# Fitting a helical minibinder to a bacterial nucleotidyltransferase domain

How can a small protein cover the oily patches of a surface while also satisfying the charges beside them? That is the problem posed by this site on a bacterial polymerase beta nucleotidyltransferase domain-containing protein, where acidic, basic and hydrophobic side chains share one face. The sequence shown may be a single domain of the protein.

Target: MIITETDLAAMVRSIVDAVQPERIILFGSSMARGEATEESDIDLLVMEREGFTGRSRWRELQAIRKAIADFRISKDILLYSRDEVVRRQRSMNHIVAHAMKEGRLLYERS

Starting binder, 84 residues: MSKKEKEEKAFRELYKDVNKQAEKLYKRADKRPPFYARLMVDNLFDQYLEDMLDFLVEDEELKKKFRKRLKKLQAKFRRELKKQ

Here is the predicted structure of the unmutated complex.
């Protein structure tokens, strides 16, 4: 299945409505690099402003997955807080650093 | 159902999910830039080990047992990705 920019925008909207993230970044796939294929994965870094102290990352992740379940393409969701991203974004042995360096910003809260 | 039985059931679902996500990453490793699959597998297991298990399981003996099982599963996927 080939995902269009319209489908990607709708997916982003669904995530935003579900969890009100600070940023959403597309990374890893040929879609992020403009090289989309029929079997491209959608890898998303969802960054939330607040940490996961006192709330469940598991439940937040499940809410995101549910919000985009109807989009019929292979999807992987990385869920981090802003502080986790800041701590990890310069360590190239961590996937967050690759997402921040090479990714395409899809959404940023005003 | 007892609290321990509920926590064991919750862990079985978490384990099934992390295994499914890790298998997906492994099977599609060649669809990503070099090293991404290993880094994503490590990220997946770190989050499950660091805080997701703590929210599902309060019993310390069960938590220790479940962490050991998750670490064993992570080691399996690290080995499989290294062979690629």
């Amino acid at each position: 299945m080939i995902i269009t920019e319209t489908d990607l925008a709708a997916m982003v909207r669904s995530i935003v409505d579900a969890v009100q993230p600070e940023r959403i970044i597309l990374f890893g796939s040929s879609m992020a690099r403009g090289e989309a294929t029929e079997e491209s994965d959608i890898d998303l870094l969802v960054m939330e402003r607040e940490g996961f102290t006192g709330r469940s990352r598991w439940r937040e992740l499940q809410a995101i997955r549910k919000a985009i379940a109807d989009f019929r393409i292979s999807k992987d969701i990385l869920l981090y807080s802003r502080d986790e991203v800041v701590r990890r974004q310069r360590s190239m042995n961590h996937i967050v650093a690759h997402a921040m360096k090479e990714g395409r910003l899809l959404y940023e809260r005003s | 159902m007892s609290k321990k039985e509920k926590e064991e059931k919750a862990f079985r679902e978490l384990y099934k999910d992390v295994n499914k996500q890790a298998e997906k990453l492994y099977k599609r490793a060649d669809k990503r830039p070099p090293f991404y699959a290993r880094l994503m597998v490590d990220n997946l297991f770190d989050q499950y080990l660091e805080d997701m298990l703590d929210f599902l399981v309060e019993d310390e003996e069960l938590k220790k047992k479940f962490r050991k099982r998750l670490k064993k599963l992570q080691a399996k996927f690290r080995r499989e990705l290294k062979k690629q």

All structures and effects here come from computation, and none from experiment. Each mutant is built on, and compared with, the template, meaning the best design so far. Replacements are always in the binder, and target residues are identified as such.

## 1. D17→A, R28→Q and L39→N

Problem: What follows from D17→A and R28→Q in helix 1, together with L39→N in helix 2?

Solution: Affinity is expected to fall sharply. In the template, D17 forms a salt bridge with target R65, R28 forms one with target D41, and L39 lies against target N93, I95 and H98. The mutant gives up both charges and a hydrophobic side chain, and the model cannot place it reliably. No single replacement can be blamed.

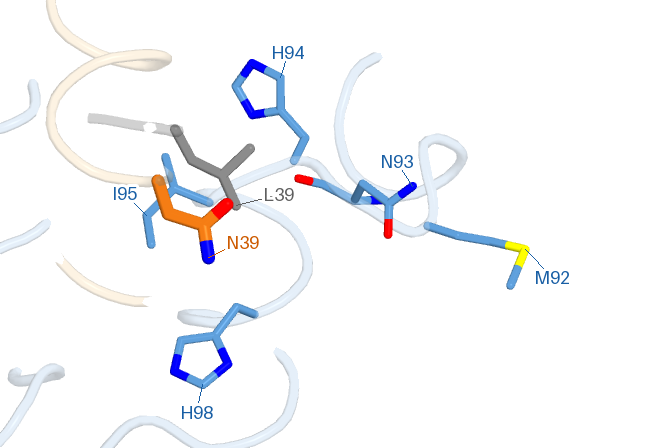
L39→N near target N93, I95 and H98, with the old side chain gray, the new one orange and target residues blue. Here and below, any dashes link polar atoms that lie close in one sampled model; the text counts only contacts that most of the models share.

## 2. K31→L

Problem: What does K31→L do in the loop between helices 1 and 2?

Solution: It is predicted to be tolerated, with no real gain, so the template stays. Lysine forms a salt bridge with target E39, whereas leucine simply rests against that residue. This charge pair appears dispensable, perhaps because water competes for it.

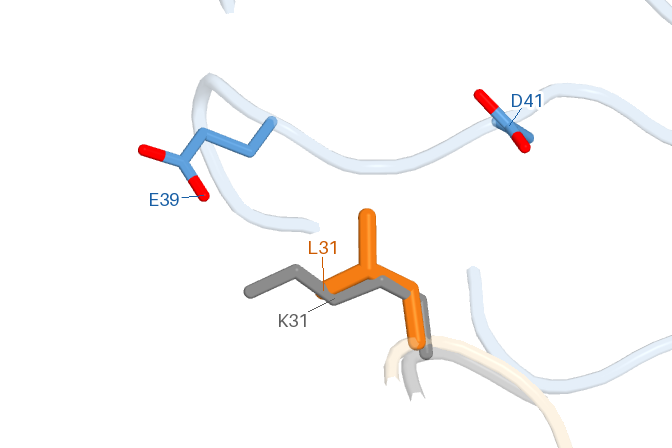
K31→L beside target E39 and D41.

## 3. M40→L

Problem: How does the binder respond to M40→L in helix 2?

Solution: Predicted affinity hardly moves, and M40 is retained. Methionine touches target F27, D43, D76 and I95. Leucine keeps F27 and I95 and exchanges the aspartates for target L78. Either side chain seems able to cover this hydrophobic patch.

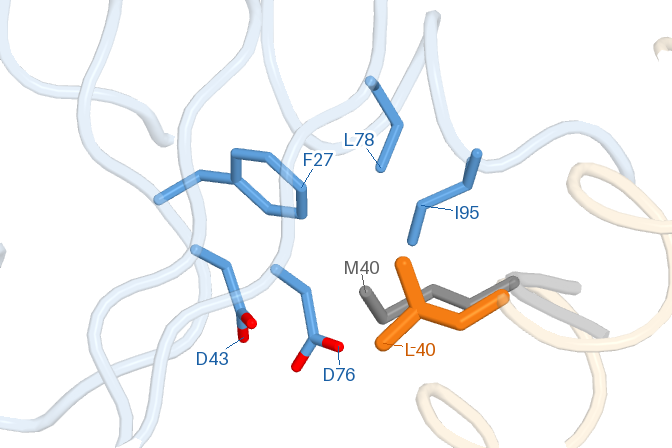
M40→L among target F27, D43, D76, L78 and I95.

## 4. R28→Q, M40→V and E50→M

Problem: What happens when R28→Q in helix 1 accompanies M40→V and E50→M in helix 2?

Solution: The mutant is far less likely to bind, by the model, which finds no dependable arrangement of the complex. Glutamine lacks the charge that R28 offers target D41, and valine has less reach than M40 toward target F27 and I95. E50 only grazes target R88 in the template. The individual effects cannot be separated.

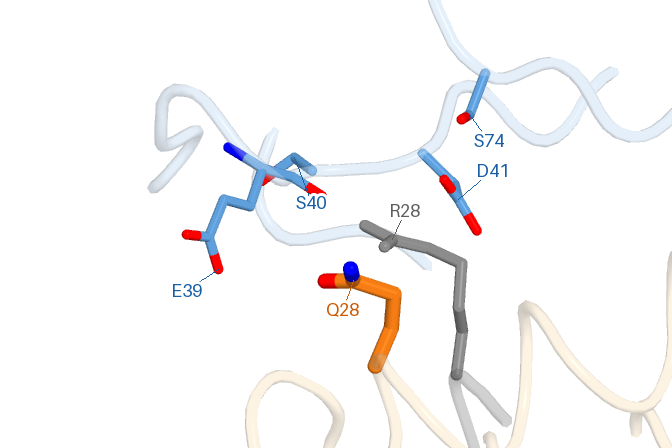
R28→Q near target E39, S40 and D41.

## 5. R32→H

Problem: What is the effect of R32→H in the loop after helix 1?

Solution: It is expected to reduce affinity and is not kept. Arginine forms salt bridges with an acidic cluster, target D41, D43 and D76. Histidine, shorter and mostly uncharged, merely brushes target G28 and D43. Binder R28 picks up a bridge to D76, but that apparently cannot replace a long cation at position 32.

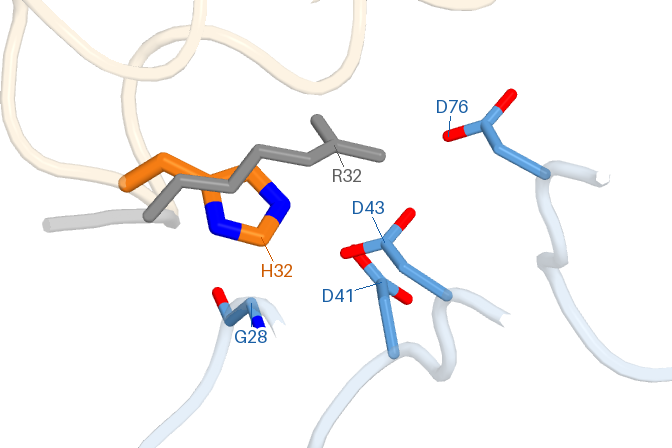
R32→H facing target D41, D43 and D76.

## 6. N43→H

Problem: How does N43→H, in helix 2, compare with the template?

Solution: It is expected to enhance affinity, and this mutant becomes the template. Asparagine hydrogen-bonds to target Y80 and touches both it and target I95. Histidine preserves all of that and also reaches target L78, as binder M40 now does. The ring probably covers more hydrophobic surface while still supplying a polar partner.

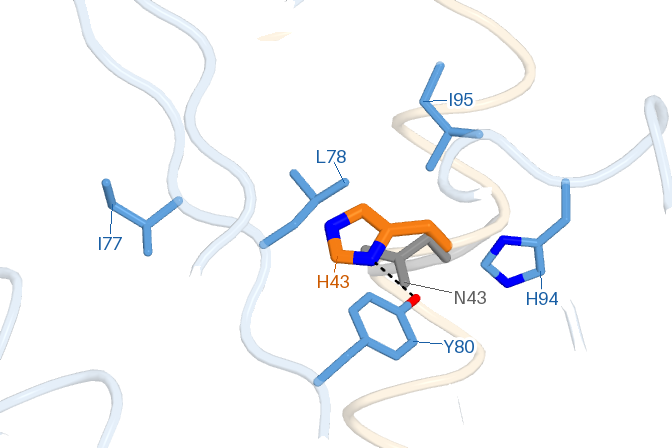
N43→H beside target L78, Y80 and I95.

## 7. H43→Y

Problem: What comes of H43→Y at the same position?

Solution: The replacement is predicted to be neutral, so histidine stays. Tyrosine covers the same target residues, L78, Y80 and I95, but its hydrogen bond goes to the backbone of target L79 instead of to Y80. Elsewhere, binder Y48 gains a hydrogen bond to target R65 while D51 loses its salt bridge to target R57. Either polar ring seems to suit the position.

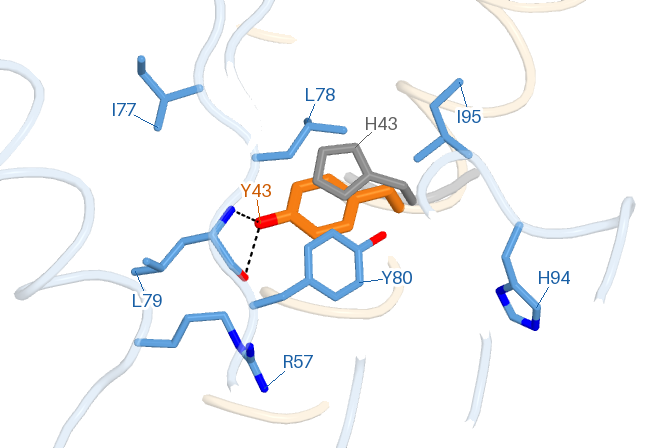
H43→Y near target L78, L79, Y80 and I95.

## 8. D46→E

Problem: What does lengthening an acid in helix 2, D46→E, do?

Solution: This is predicted to be advantageous, and E46 is carried forward. Glutamate keeps aspartate's salt bridge to target R88 and adds a hydrogen bond to target H94. The extra methylene plausibly lets the carboxylate reach both partners. Binder L14 and M52 also come against target W58 and R57, respectively.

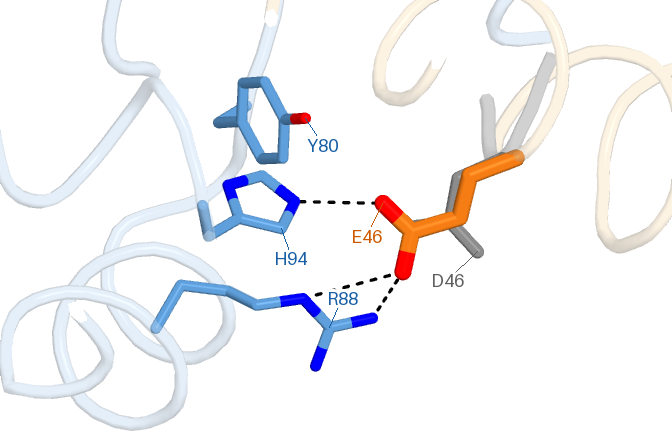
D46→E with target Y80, R88 and H94.

## 9. L39→D

Problem: How does L39→D in helix 2 fare on its own?

Solution: The model predicts severe damage, and leucine remains. L39 rests on target N93 and I95, whereas aspartate makes only glancing contact with target N93 and H94. Its neighbors loosen too: binder Y36 loses its hydrogen bond to target E102, M40 leaves target F27, and H43 leaves I95. A carboxylate is costly to strip of water and probably disrupts this hydrophobic patch.

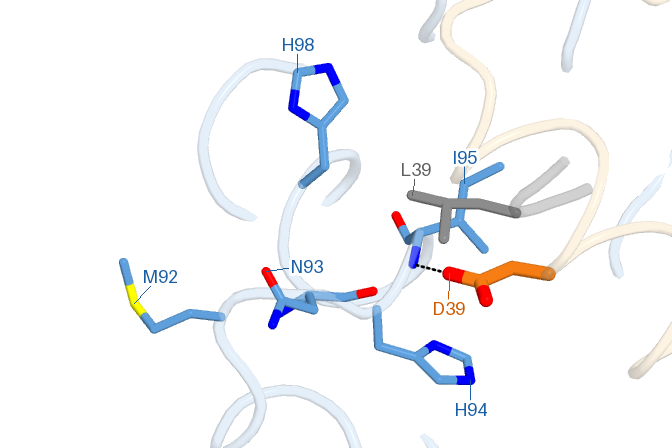
L39→D near target N93, H94, I95 and H98.

## 10. L25→I, Q47→T and D54→R

Problem: What results from L25→I in helix 1 with Q47→T and D54→R in helix 2?

Solution: Together they are expected to help, and all three enter the template. Position 25 only skims target D76, before and after. Threonine keeps Q47's contact with target R57 but gives up target Y80 and a hydrogen bond to the target L79 backbone. R54 reaches target T53, where D54 had no lasting partner.

Binder D17 and Y48 gain hydrogen bonds to target W58 and R65, respectively, while E46 loses its bond to target H94, and K24 and D51 lose salt bridges. These mixed changes do not clearly explain the gain or single out its source.

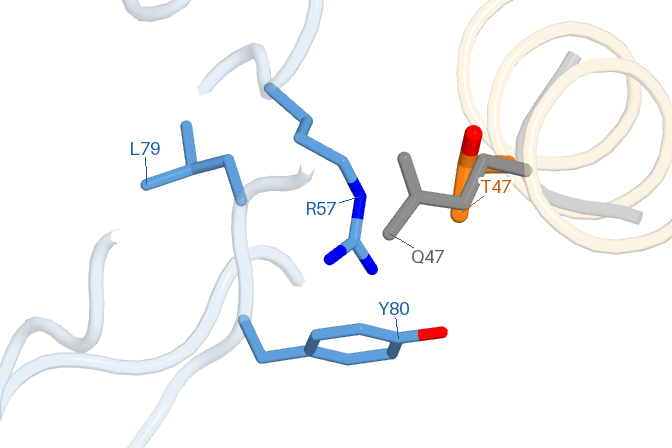
Q47→T beside target R57, L79 and Y80.

## 11. E8→L, L39→D and L81→I

Problem: What happens with one replacement in each helix, E8→L, L39→D and L81→I?

Solution: Affinity is expected to drop, so none is adopted. Positions 8 and 81 have no persistent contact with the target in either form. D39 keeps target I95, hydrogen-bonding to its backbone, and touches target H94, but lacks leucine's contacts with target N93 and H98. Binder F35 moves onto this patch, while L14 and D17 leave target W58. Position 39 is a plausible cause, though it is not isolated here.

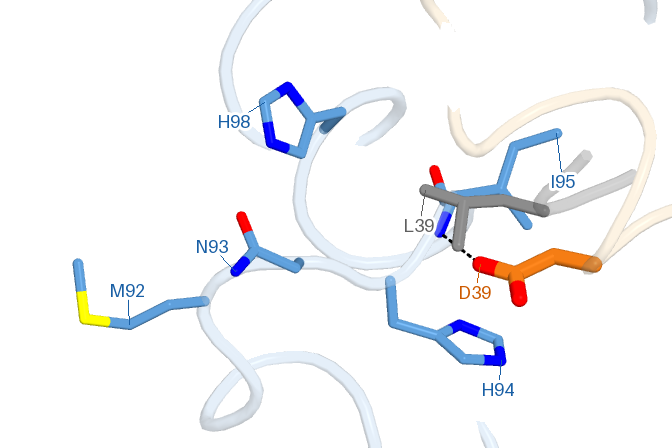
L39→D with target N93, H94, I95 and H98.

## 12. Y36→M, L39→D and L44→Q

Problem: How do Y36→M, L39→D and L44→Q, all in helix 2, act together?

Solution: They are predicted to be highly damaging, and the template stands. Y36 spans target F27, G28, I95 and H98 and hydrogen-bonds to target E102; methionine retains only H98. D39 touches only target H94, and Q44 brushes target L78 from a position that had no stable contact. The binder shifts on the target, with L14 and D17 leaving target W58. Weakening neighboring anchors at once may explain the movement.

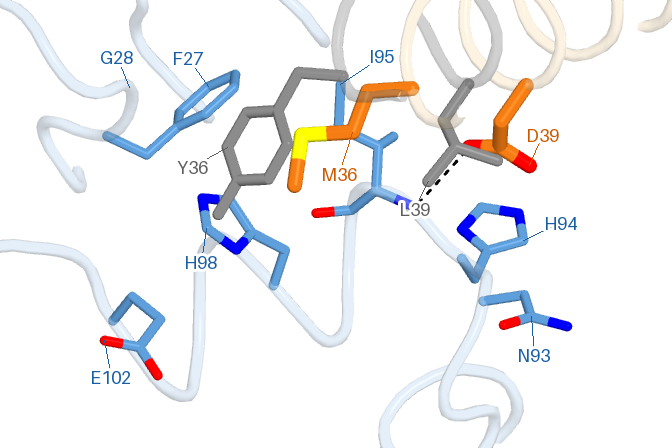
Y36→M and L39→D near target F27, H94, I95, H98 and E102.

## 13. V41→W

Problem: What is the consequence of V41→W in helix 2?

Solution: It is expected to hurt badly and is discarded. Neither valine nor tryptophan makes steady contact with the target, so direct contacts do not explain this. Yet binder H43 loses target I95, and E46 loses its salt bridge to target R88. The bulky ring may disturb the binder's own packing and thereby its binding face.

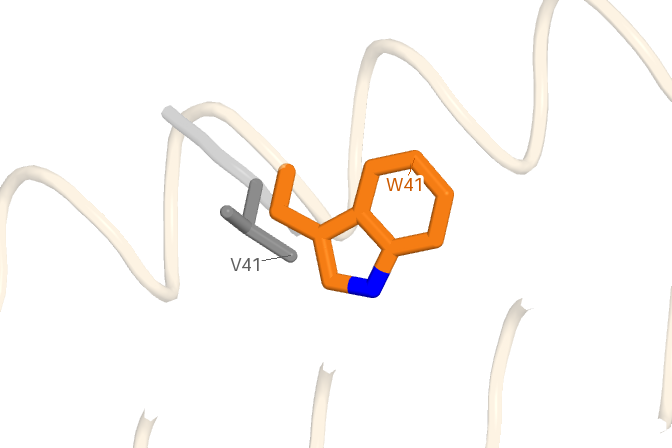
V41→W, with no target residue close enough to be drawn.

## 14. R32→Y, H43→L and D51→Y

Problem: What do R32→Y in the loop and H43→L and D51→Y in helix 2 produce?

Solution: A large loss of affinity is predicted, and the template is unchanged. Y32 offers a hydrogen bond to target D76 in place of salt bridges to target D43 and D76. L43 keeps target L78 and Y80, but loses target I95 and the hydrogen bond to Y80. Y51 lies against target S56, W58 and R59 without aspartate's hydrogen bonds to S56 and the target R57 backbone. Each replacement sacrifices polar interactions, and their shares of the loss are unknown.

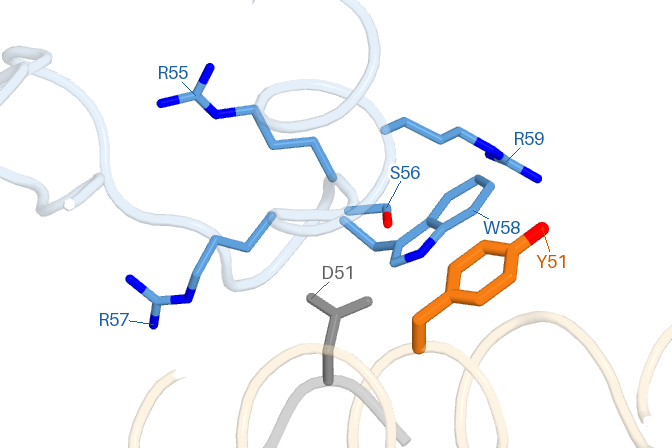
D51→Y beside target S56, R57, W58 and R59.

## 15. A10→V, R28→H and T47→Q

Problem: Where do A10→V and R28→H in helix 1, plus the reversion T47→Q, leave the binder?

Solution: It is less likely to bind, by the model, so they are set aside. Valine, like alanine, only grazes target W58. H28 still touches target D41 but forms no salt bridge. Q47 recovers target Y80 and the hydrogen bond to the target L79 backbone. The lost charge pair may outweigh those gains, but this combination cannot establish that.

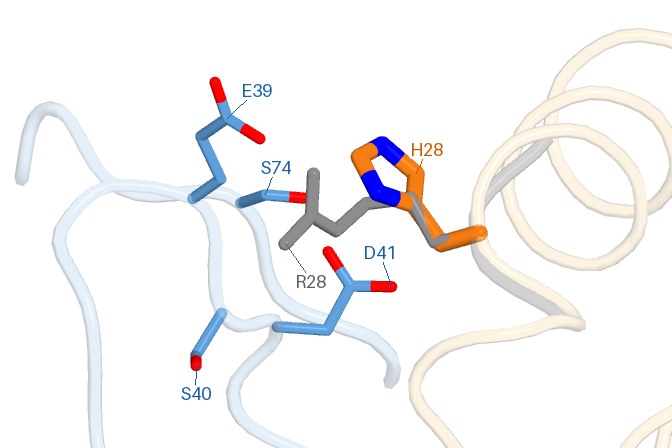
R28→H near target E39, S40 and D41.

## 16. Y36→M

Problem: What does Y36→M in helix 2 do by itself?

Solution: Expected affinity falls steeply, and tyrosine stays. Methionine keeps target I95 and H98 but loses target F27 and G28, along with the hydrogen bond to target E102. Hydrophobicity alone seems insufficient here: tyrosine provides a broad ring and a hydroxyl that reaches the acid.

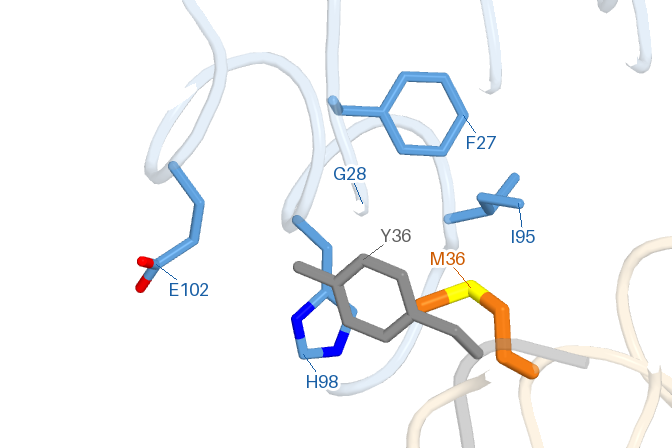
Y36→M among target F27, G28, I95, H98 and E102.

## 17. L39→D

Problem: How does L39→D alone behave in the present template?

Solution: It is predicted to be damaging, though less so than in mutant 9, and is not kept. Aspartate touches target H94 and I95 and hydrogen-bonds to the I95 backbone, but loses target N93 and H98. Binder L14 and D17 also leave target W58. The pattern resembles mutant 11, suggesting that this replacement could account for that result. The backbone bond seems poor compensation for leucine's packing.

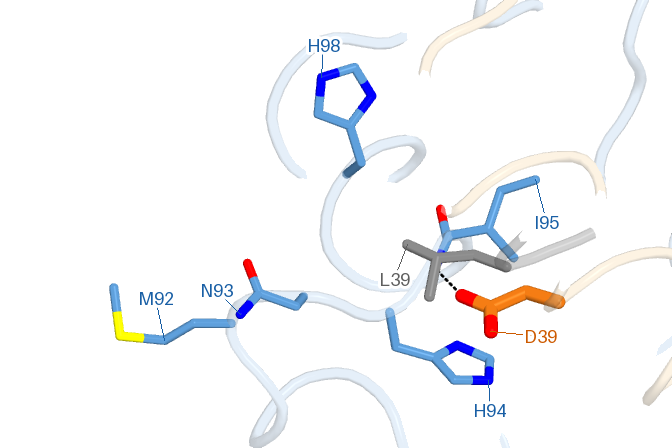
L39→D beside target N93, H94, I95 and H98.

## 18. D51→A

Problem: What follows from D51→A in helix 2?

Solution: The replacement is expected to hurt greatly, so D51 is retained. Aspartate sits against target S56, R57 and W58, hydrogen-bonding to S56 and the R57 backbone. Alanine keeps only the contact with W58. The carboxylate probably caps the target helix that begins here, a job that neither alanine nor the tyrosine of mutant 14 takes over.

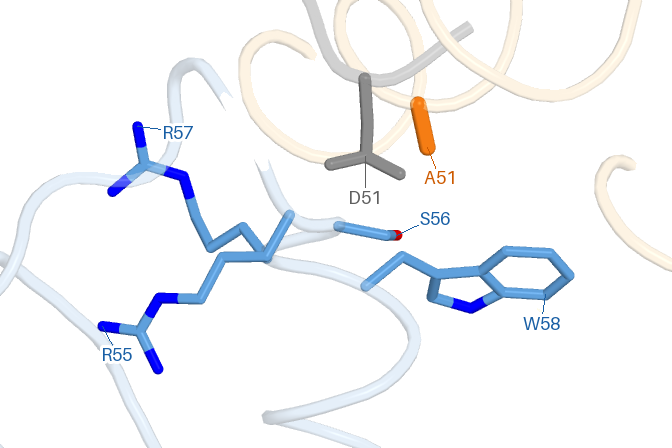
D51→A near target S56, R57 and W58.

## The final design

The best design is mutant 10, which carries L25→I, N43→H, D46→E, Q47→T and D54→R. It is predicted to bind far better than the starting binder, and its interface is modelled with confidence.

Final binder: MSKKEKEEKAFRELYKDVNKQAEKIYKRADKRPPFYARLMVDHLFETYLEDMLRFLVEDEELKKKFRKRLKKLQAKFRRELKKQ

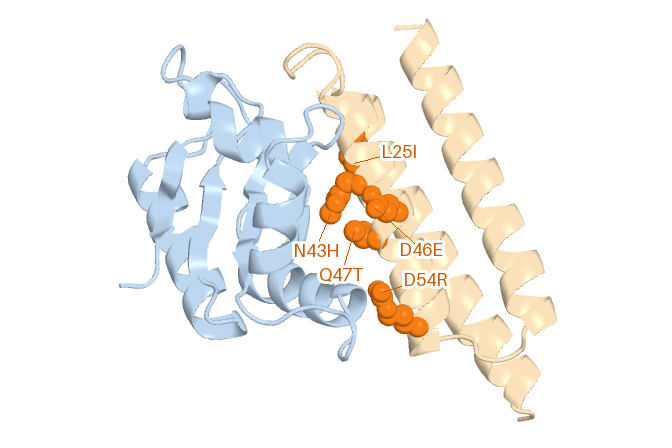
The whole final complex, with the target pale blue, the binder pale orange and side chains that differ from the start as orange spheres.

## What this target wants from a binder

The predictions favor a helix that covers the target's F27, L78, Y80 and I95 surface. They favor tyrosine at binder position 36, reaching target E102, leucine at 39, methionine or leucine at 40, and a hydrogen-bonding ring, histidine or tyrosine, at 43.

Around this patch, they favor arginine at 32 for the target's acidic cluster, glutamate at 46 for target R88, and aspartate at 51 for target S56 and the R57 backbone. Binder D17 and R28 form salt bridges worth preserving, although neither is replaced alone, and I25, T47 and R54 are supported only as a group. The charge at 31 appears optional.

The changes to avoid, by the model, are histidine at 32, methionine at 36, aspartate at 39, alanine at 51 and tryptophan at 41, even though that last position makes no steady contact with the target.